# Minibinder design against a YbjN domain-containing protein

The target is a YbjN domain-containing protein, and the sequence used may represent just one domain of it.

Target sequence: MDAVVTIDLDQLKSWLDELQIAFYECDSCQALHLPHLQYINGIFDAKIDVLDDVLVFTAIAELKPSAIVPVMANLSQINASSLFIKTFLEISDENLPKLVLSQSLPIAVGLSFNQFELFLHKAEEQSAEVISEIFNNDFLYGERQENEEDEDLDITSSSTDSSYTVH

The site lies near the N-terminus, where loops and neighbouring pieces of helix and strand present a mixture of aromatic and acidic side chains. A helical minibinder of 64 residues meets it with its first and second helices.

Starting binder sequence: NRALKYEAIKVAAELYNELRKKGDPEAKEIMDLIHYIKRNSISKDELEGILAFLESELEEVRAQ

All structures and binding outcomes here are computed predictions, with no measurement behind them. Each step makes one change to the incumbent, the best design up to that point.

## 1. I34L

Ile34, on the binder's second helix, packs against target Tyr24. With leucine in its place, the modelled interaction is about as strong as before. Leucine touches the same ring, which suggests that either shape of aliphatic side chain can cover it. The incumbent keeps isoleucine.

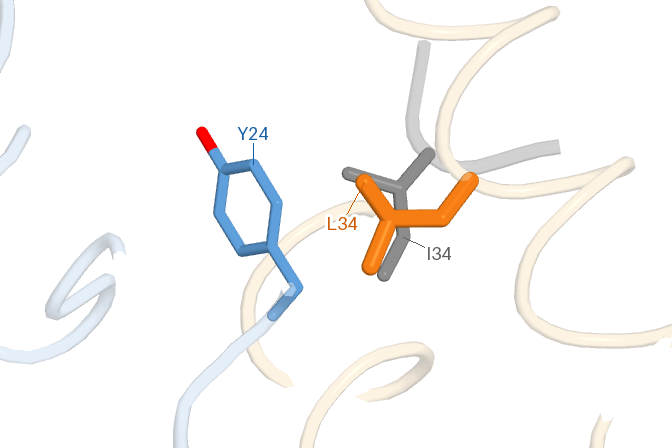
I34L beside target Tyr24, with the old side chain in gray, the new one in orange and target residues in blue. Dashes in these pictures mark polar contacts in a single prediction; the text follows the consensus of the predictions, so the two can differ.

## 2. K21E

Binder Lys21, on the first helix, rests against target Asp17 and is changed to glutamate. The modelled interaction gets much weaker, and the variant cannot be placed reliably on the target. A likely cause is that a negative charge now faces the aspartate where a positive one did before. Lysine stays.

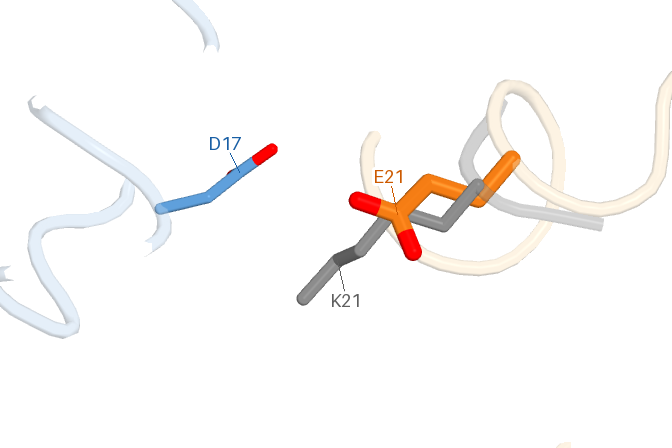
K21E shown with target Asp17.

## 3. N17A

Asn17 of the first helix packs against target Ala22 and Phe23 and hydrogen-bonds to the Phe23 backbone. Trimming it to alanine leaves the modelled interaction far weaker, with no dependable binding arrangement. A methyl group cannot make that hydrogen bond, which probably helps align the helix with the target loop. The change is dropped.

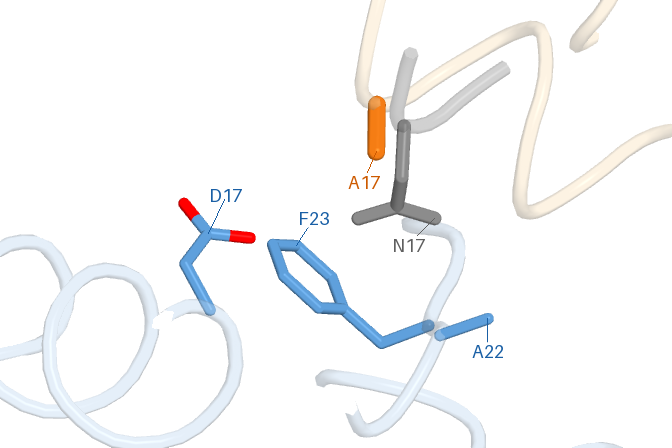
N17A with target Asp17, Ala22 and Phe23.

## 4. A13V

Valine replaces binder Ala13, which sits on the first helix against target Pro35. The modelled interaction weakens sharply. Valine reaches target Ala22, Phe23 and Tyr24 as well as Pro35, but its neighbours lose contacts: binder Tyr6 with target Gln38, Ile9 with Tyr24, and Asn17 with Phe23. The extra bulk seems to act as a wedge, gaining local contact at the expense of the helix's overall fit. Alanine remains.

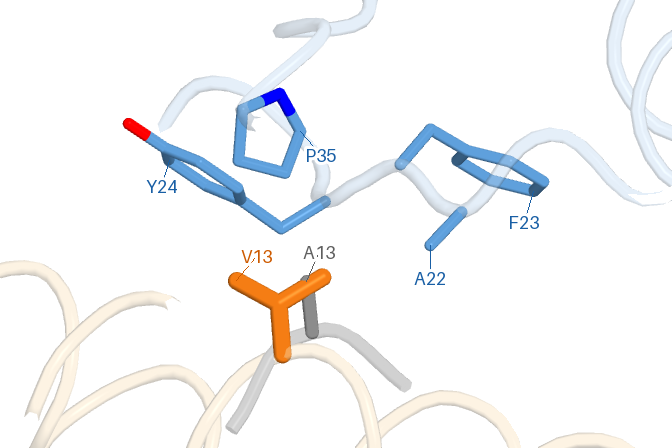
A13V among target Ala22, Phe23, Tyr24 and Pro35.

## 5. E7A

Early in the first helix, binder Glu7 packs against target Tyr39 and hydrogen-bonds to it. Changing it to alanine makes little difference to the modelled interaction. Alanine has no lasting contact with the target, so the original hydrogen bond appears dispensable, perhaps because water can satisfy the same groups. The incumbent is unchanged.

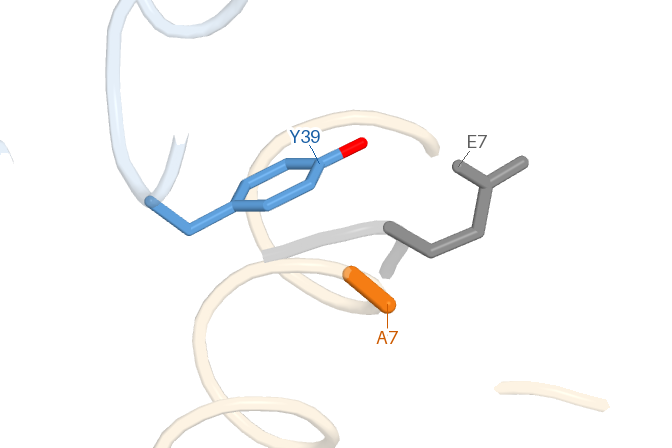
E7A and target Tyr39.

## 6. K10R

Binder Lys10, a helical turn further along, also lies against target Tyr39. When it becomes arginine, the modelled interaction holds roughly level. Arginine only grazes target Pro35 and His36. It preserves the positive charge and apparently finds nothing more to grip, so lysine is retained.

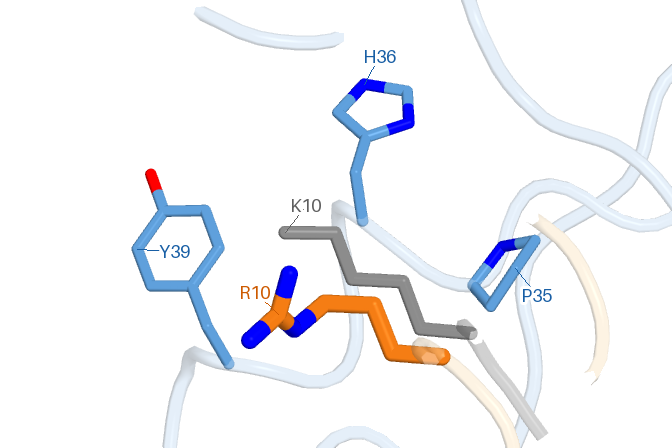
K10R near target Pro35, His36 and Tyr39.

## 7. K10D

The same lysine, beside target Tyr39, is now changed to aspartate. The modelled interaction gets weaker. Aspartate still touches Tyr39, so the contacts do not explain the loss. Possibly a negative charge is unwelcome near this acidic target, or the helix suffers from aspartate's low helical propensity. The change is set aside.

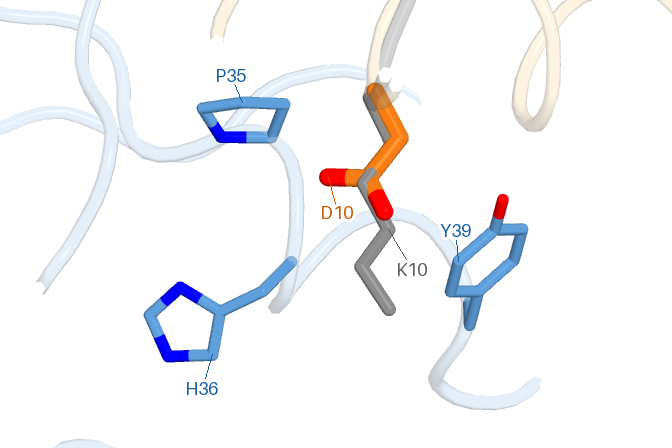
K10D near target Pro35, His36 and Tyr39.

## 8. A13Q

Binder Ala13, packed against target Pro35, becomes glutamine. The result is a far weaker modelled interaction and no trustworthy placement of the binder. Glutamine is unbranched near the backbone and polar, yet it fares badly just as valine does, pointing to size as the shared problem. The incumbent stands.

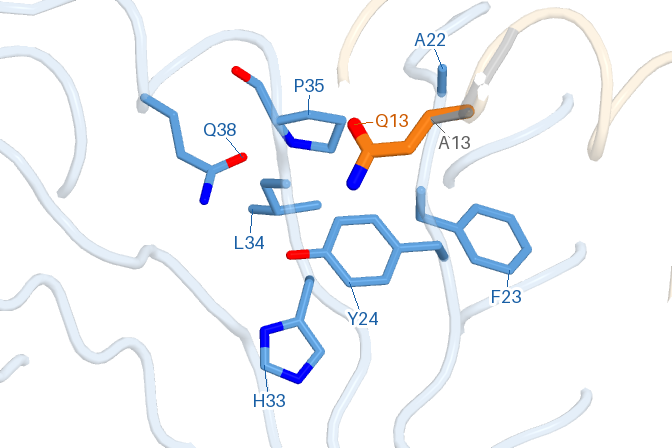
A13Q laid onto the earlier design's pose, with target Ala22, Phe23, Tyr24, His33, Leu34, Pro35 and Gln38.

## 9. H35W

His35, on the binder's second helix, packs against target Tyr24, Cys26 and Asp27 and hydrogen-bonds to the backbone of Glu25. With tryptophan here, the modelled interaction gets stronger, and the variant becomes the incumbent.

Trp35 keeps the backbone hydrogen bond and lies against target Tyr24, Glu25, Cys26 and His33. The binder shifts on the target: its Tyr16 gains packing with target Glu25, while its Asn17 loses touch with Ala22 and its Arg39 gives up a salt bridge to Asp27. Tryptophan offers a ring NH, as histidine does, on a much broader surface. That added coverage plausibly outweighs the lost contacts.

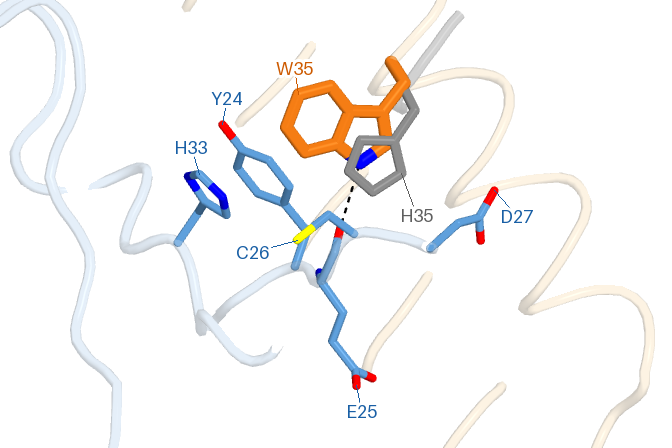
H35W with target Tyr24, Glu25, Cys26, Asp27 and His33.

## 10. M31N

Binder Met31, a turn earlier on the second helix, packs against target Glu25 and is changed to asparagine. The modelled interaction strengthens, so this change is carried forward alongside H35W.

Asn31 hydrogen-bonds to the Glu25 backbone. Elsewhere, binder Tyr16 picks up target Phe23 and binder Asn17 regains Ala22, while Ala13 loses a contact with target Tyr24 and Lys38 loses a salt bridge to target Asp45, both present in the previous incumbent. A short amide probably suits this stretch of loop because it can pair with backbone groups that methionine merely covers.

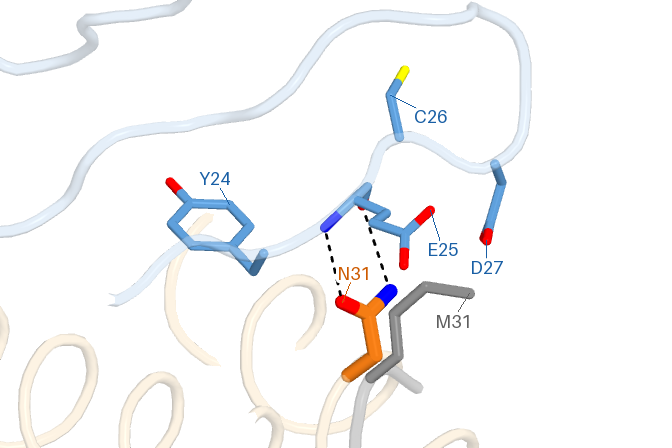
M31N with target Tyr24, Glu25, Cys26 and Asp27.

## 11. K21D

Aspartate replaces binder Lys21, which still touches target Asp17. The modelled interaction becomes much weaker. The new carboxylate sits close to that of Asp17, and the binder loses the packing of Tyr16 on target Phe23 and of Asn17 on target Ala22. Together with K21E, this supports charge repulsion as the cause, whichever length of acid is used. Lysine is kept.

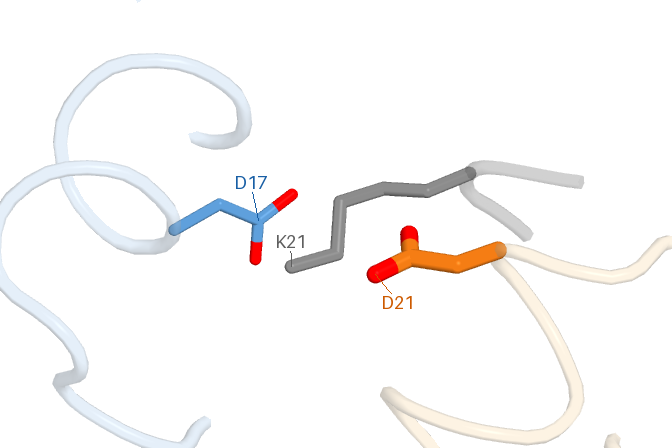
K21D shown with target Asp17.

## 12. K44I

Lys44, on the binder's third helix, makes no persistent contact with the target. Changing it to isoleucine leaves the modelled interaction essentially where it was. Isoleucine does not engage the target either, and binder Asn17 slips off target Ala22 at no evident cost. The position seems too remote to contribute, and the change is not adopted.

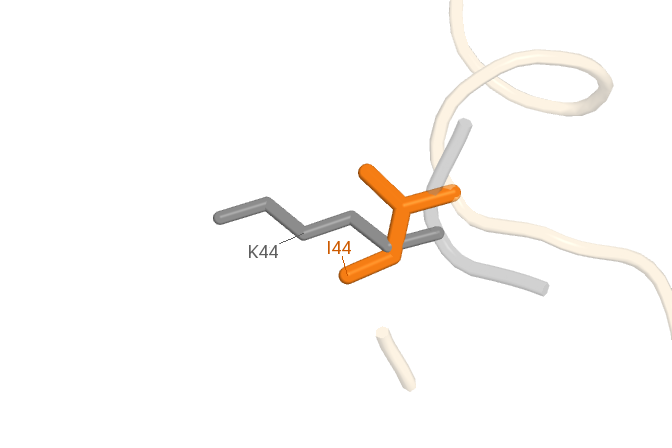
K44I, with no target residue close enough to be drawn.

## 13. A13L

Leucine is tried in place of binder Ala13, against target Pro35. The modelled interaction weakens greatly. Leucine touches target Tyr24 and Pro35, but the binder moves, separating its Tyr6 from target Gln38, Ile9 from Tyr24, and Tyr16 from Glu25. As with valine, making room for a larger side chain appears to disturb packing along the helix. Alanine stays.

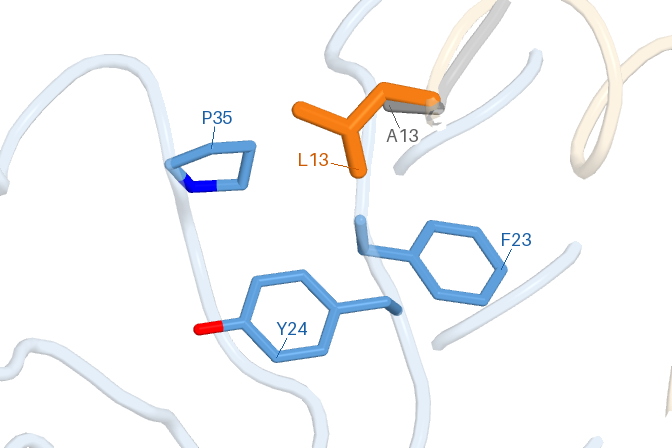
A13L with target Phe23, Tyr24 and Pro35, the old binder laid onto the new pose.

## 14. K10R

In the current incumbent, binder Lys10 only brushes target Pro35 and Tyr39. Arginine is substituted in this setting, and the modelled interaction is neither clearly stronger nor weaker. Arg10 now packs against Pro35 without apparent benefit, so the two basic residues look interchangeable. The incumbent retains lysine.

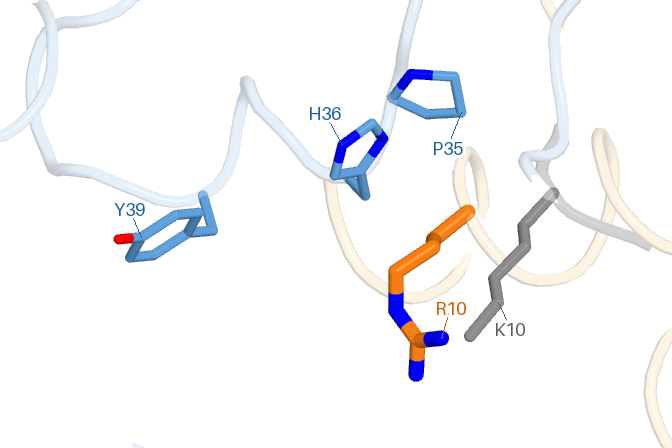
K10R alongside target Pro35, His36 and Tyr39.

## 15. Y16K

Tyr16, on the binder's first helix, lies across target Phe23, Tyr24 and Glu25 and hydrogen-bonds to Glu25. Changing it to lysine makes the modelled interaction far weaker. Lysine forms a salt bridge with Glu25 and still touches Tyr24, but no longer packs against Phe23 or Glu25. The charge pair apparently cannot replace the broad contact of an aromatic ring. Tyrosine remains.

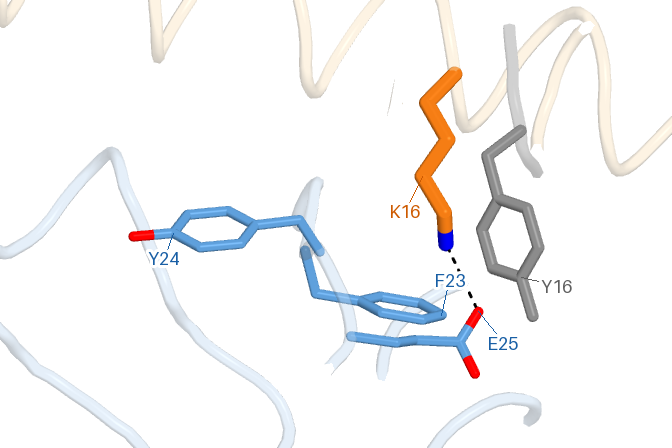
Y16K with target Phe23, Tyr24 and Glu25.

## 16. A13E

Binder Ala13, next to target Pro35, is changed to glutamate. The modelled interaction is much weaker, and the binder's position becomes uncertain. Burying a charge may add a penalty, but neutral replacements also fare badly here, so lack of room is the simplest explanation. The change is discarded.

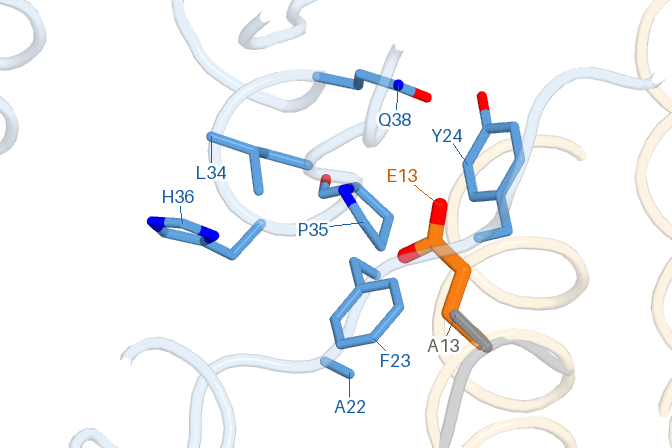
A13E laid onto the earlier design's pose, with target Ala22, Phe23, Tyr24, Leu34, Pro35, His36 and Gln38.

## 17. Y16R

Arginine replaces binder Tyr16, the ring that spans target Phe23 to Glu25 and hydrogen-bonds to the glutamate. The modelled interaction gets far weaker, with no convincing arrangement of the complex. Although arginine has a flat end group and could pair with Glu25, it probably cannot reproduce tyrosine's fit any more than lysine can. The incumbent stands.

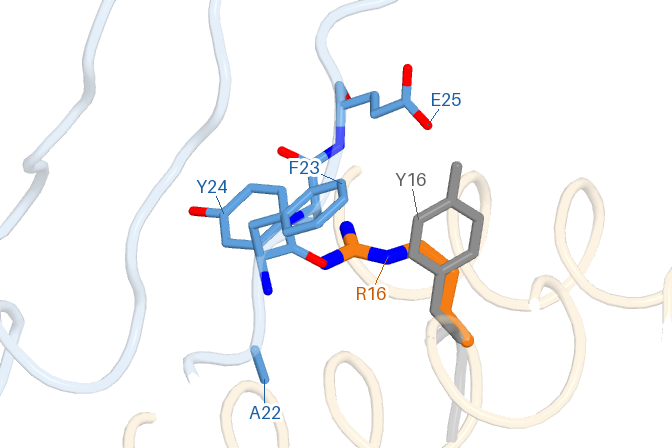
Y16R laid onto the earlier design's pose, with target Ala22, Phe23, Tyr24 and Glu25.

## 18. K38L

Lys38 of the binder's second helix packs against target Tyr24 and hydrogen-bonds to both that residue and the backbone of target Phe44. With leucine instead, the modelled interaction hardly changes. Leucine keeps the Tyr24 packing but makes neither hydrogen bond, and binder Asn17 loses contact with target Ala22. Nonpolar contact with the ring may be all this position needs. Lysine is left in place.

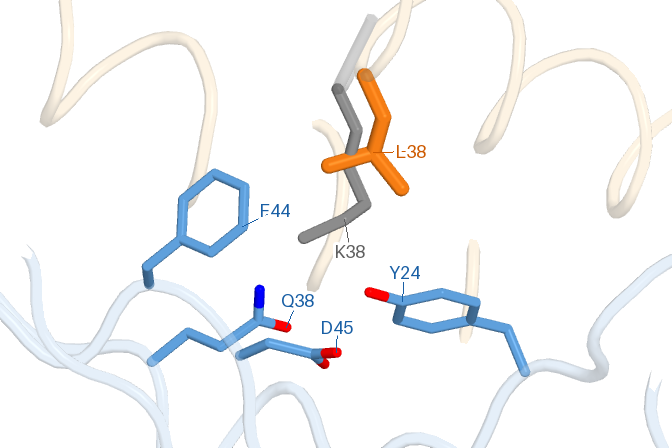
K38L with target Tyr24, Gln38, Phe44 and Asp45.

## 19. E7Q

Binder Glu7, which no longer has a regular partner on the target, becomes glutamine. The modelled interaction stays about the same. Glutamine also makes no sustained contact, consistent with a position whose charge matters little. The change is not carried forward.

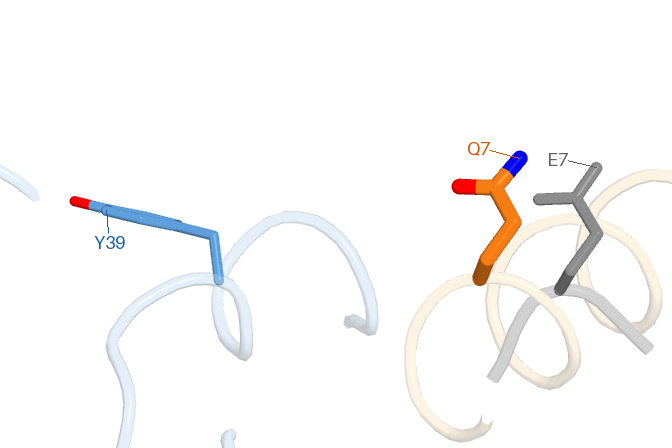
E7Q and target Tyr39.

## What this target wants from a binder

The best design combines H35W and M31N. Its modelled interaction is far stronger than that of the starting binder, and its interface is predicted with confidence.

Final binder sequence: NRALKYEAIKVAAELYNELRKKGDPEAKEINDLIWYIKRNSISKDELEGILAFLESELEEVRAQ

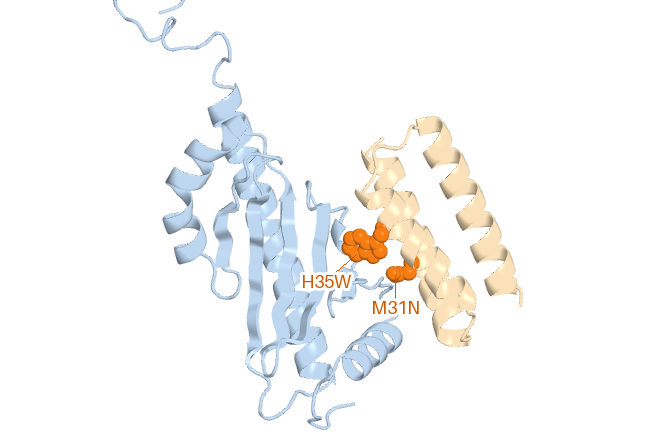
The final complex, with the target in pale blue, the binder in pale orange and side chains that differ from the start as orange spheres.

The predictions favor a binder that surrounds target Tyr24 and hydrogen-bonds to the loop backbone on either side. On the first helix, this means an aromatic Tyr16 across the loop, the amide of Asn17 at the target's Phe23 backbone, and a small Ala13 against target Pro35. On the second, it means a broad Trp35 and a short, polar Asn31, both bonded to the target's Glu25 backbone. Binder positions 34 and 38 also cover Tyr24, and each accepts leucine.

Near target Asp17, the predictions favor keeping binder Lys21. Binder Arg20 forms a salt bridge there, while Tyr6 and Ile9 pack against target Gln38 and Tyr24, though none of these was varied. Binder Asp32 lies close to the like charge of target Asp27, a possible liability that is also untested. Binder positions 7 and 44 tolerate the changes tried, and position 10 takes lysine or arginine.

The changes to avoid, according to the predictions, are a side chain larger than alanine at binder position 13, a basic residue in place of Tyr16, removal of the Asn17 amide, and an acid at position 21 or, less severely, aspartate at position 10.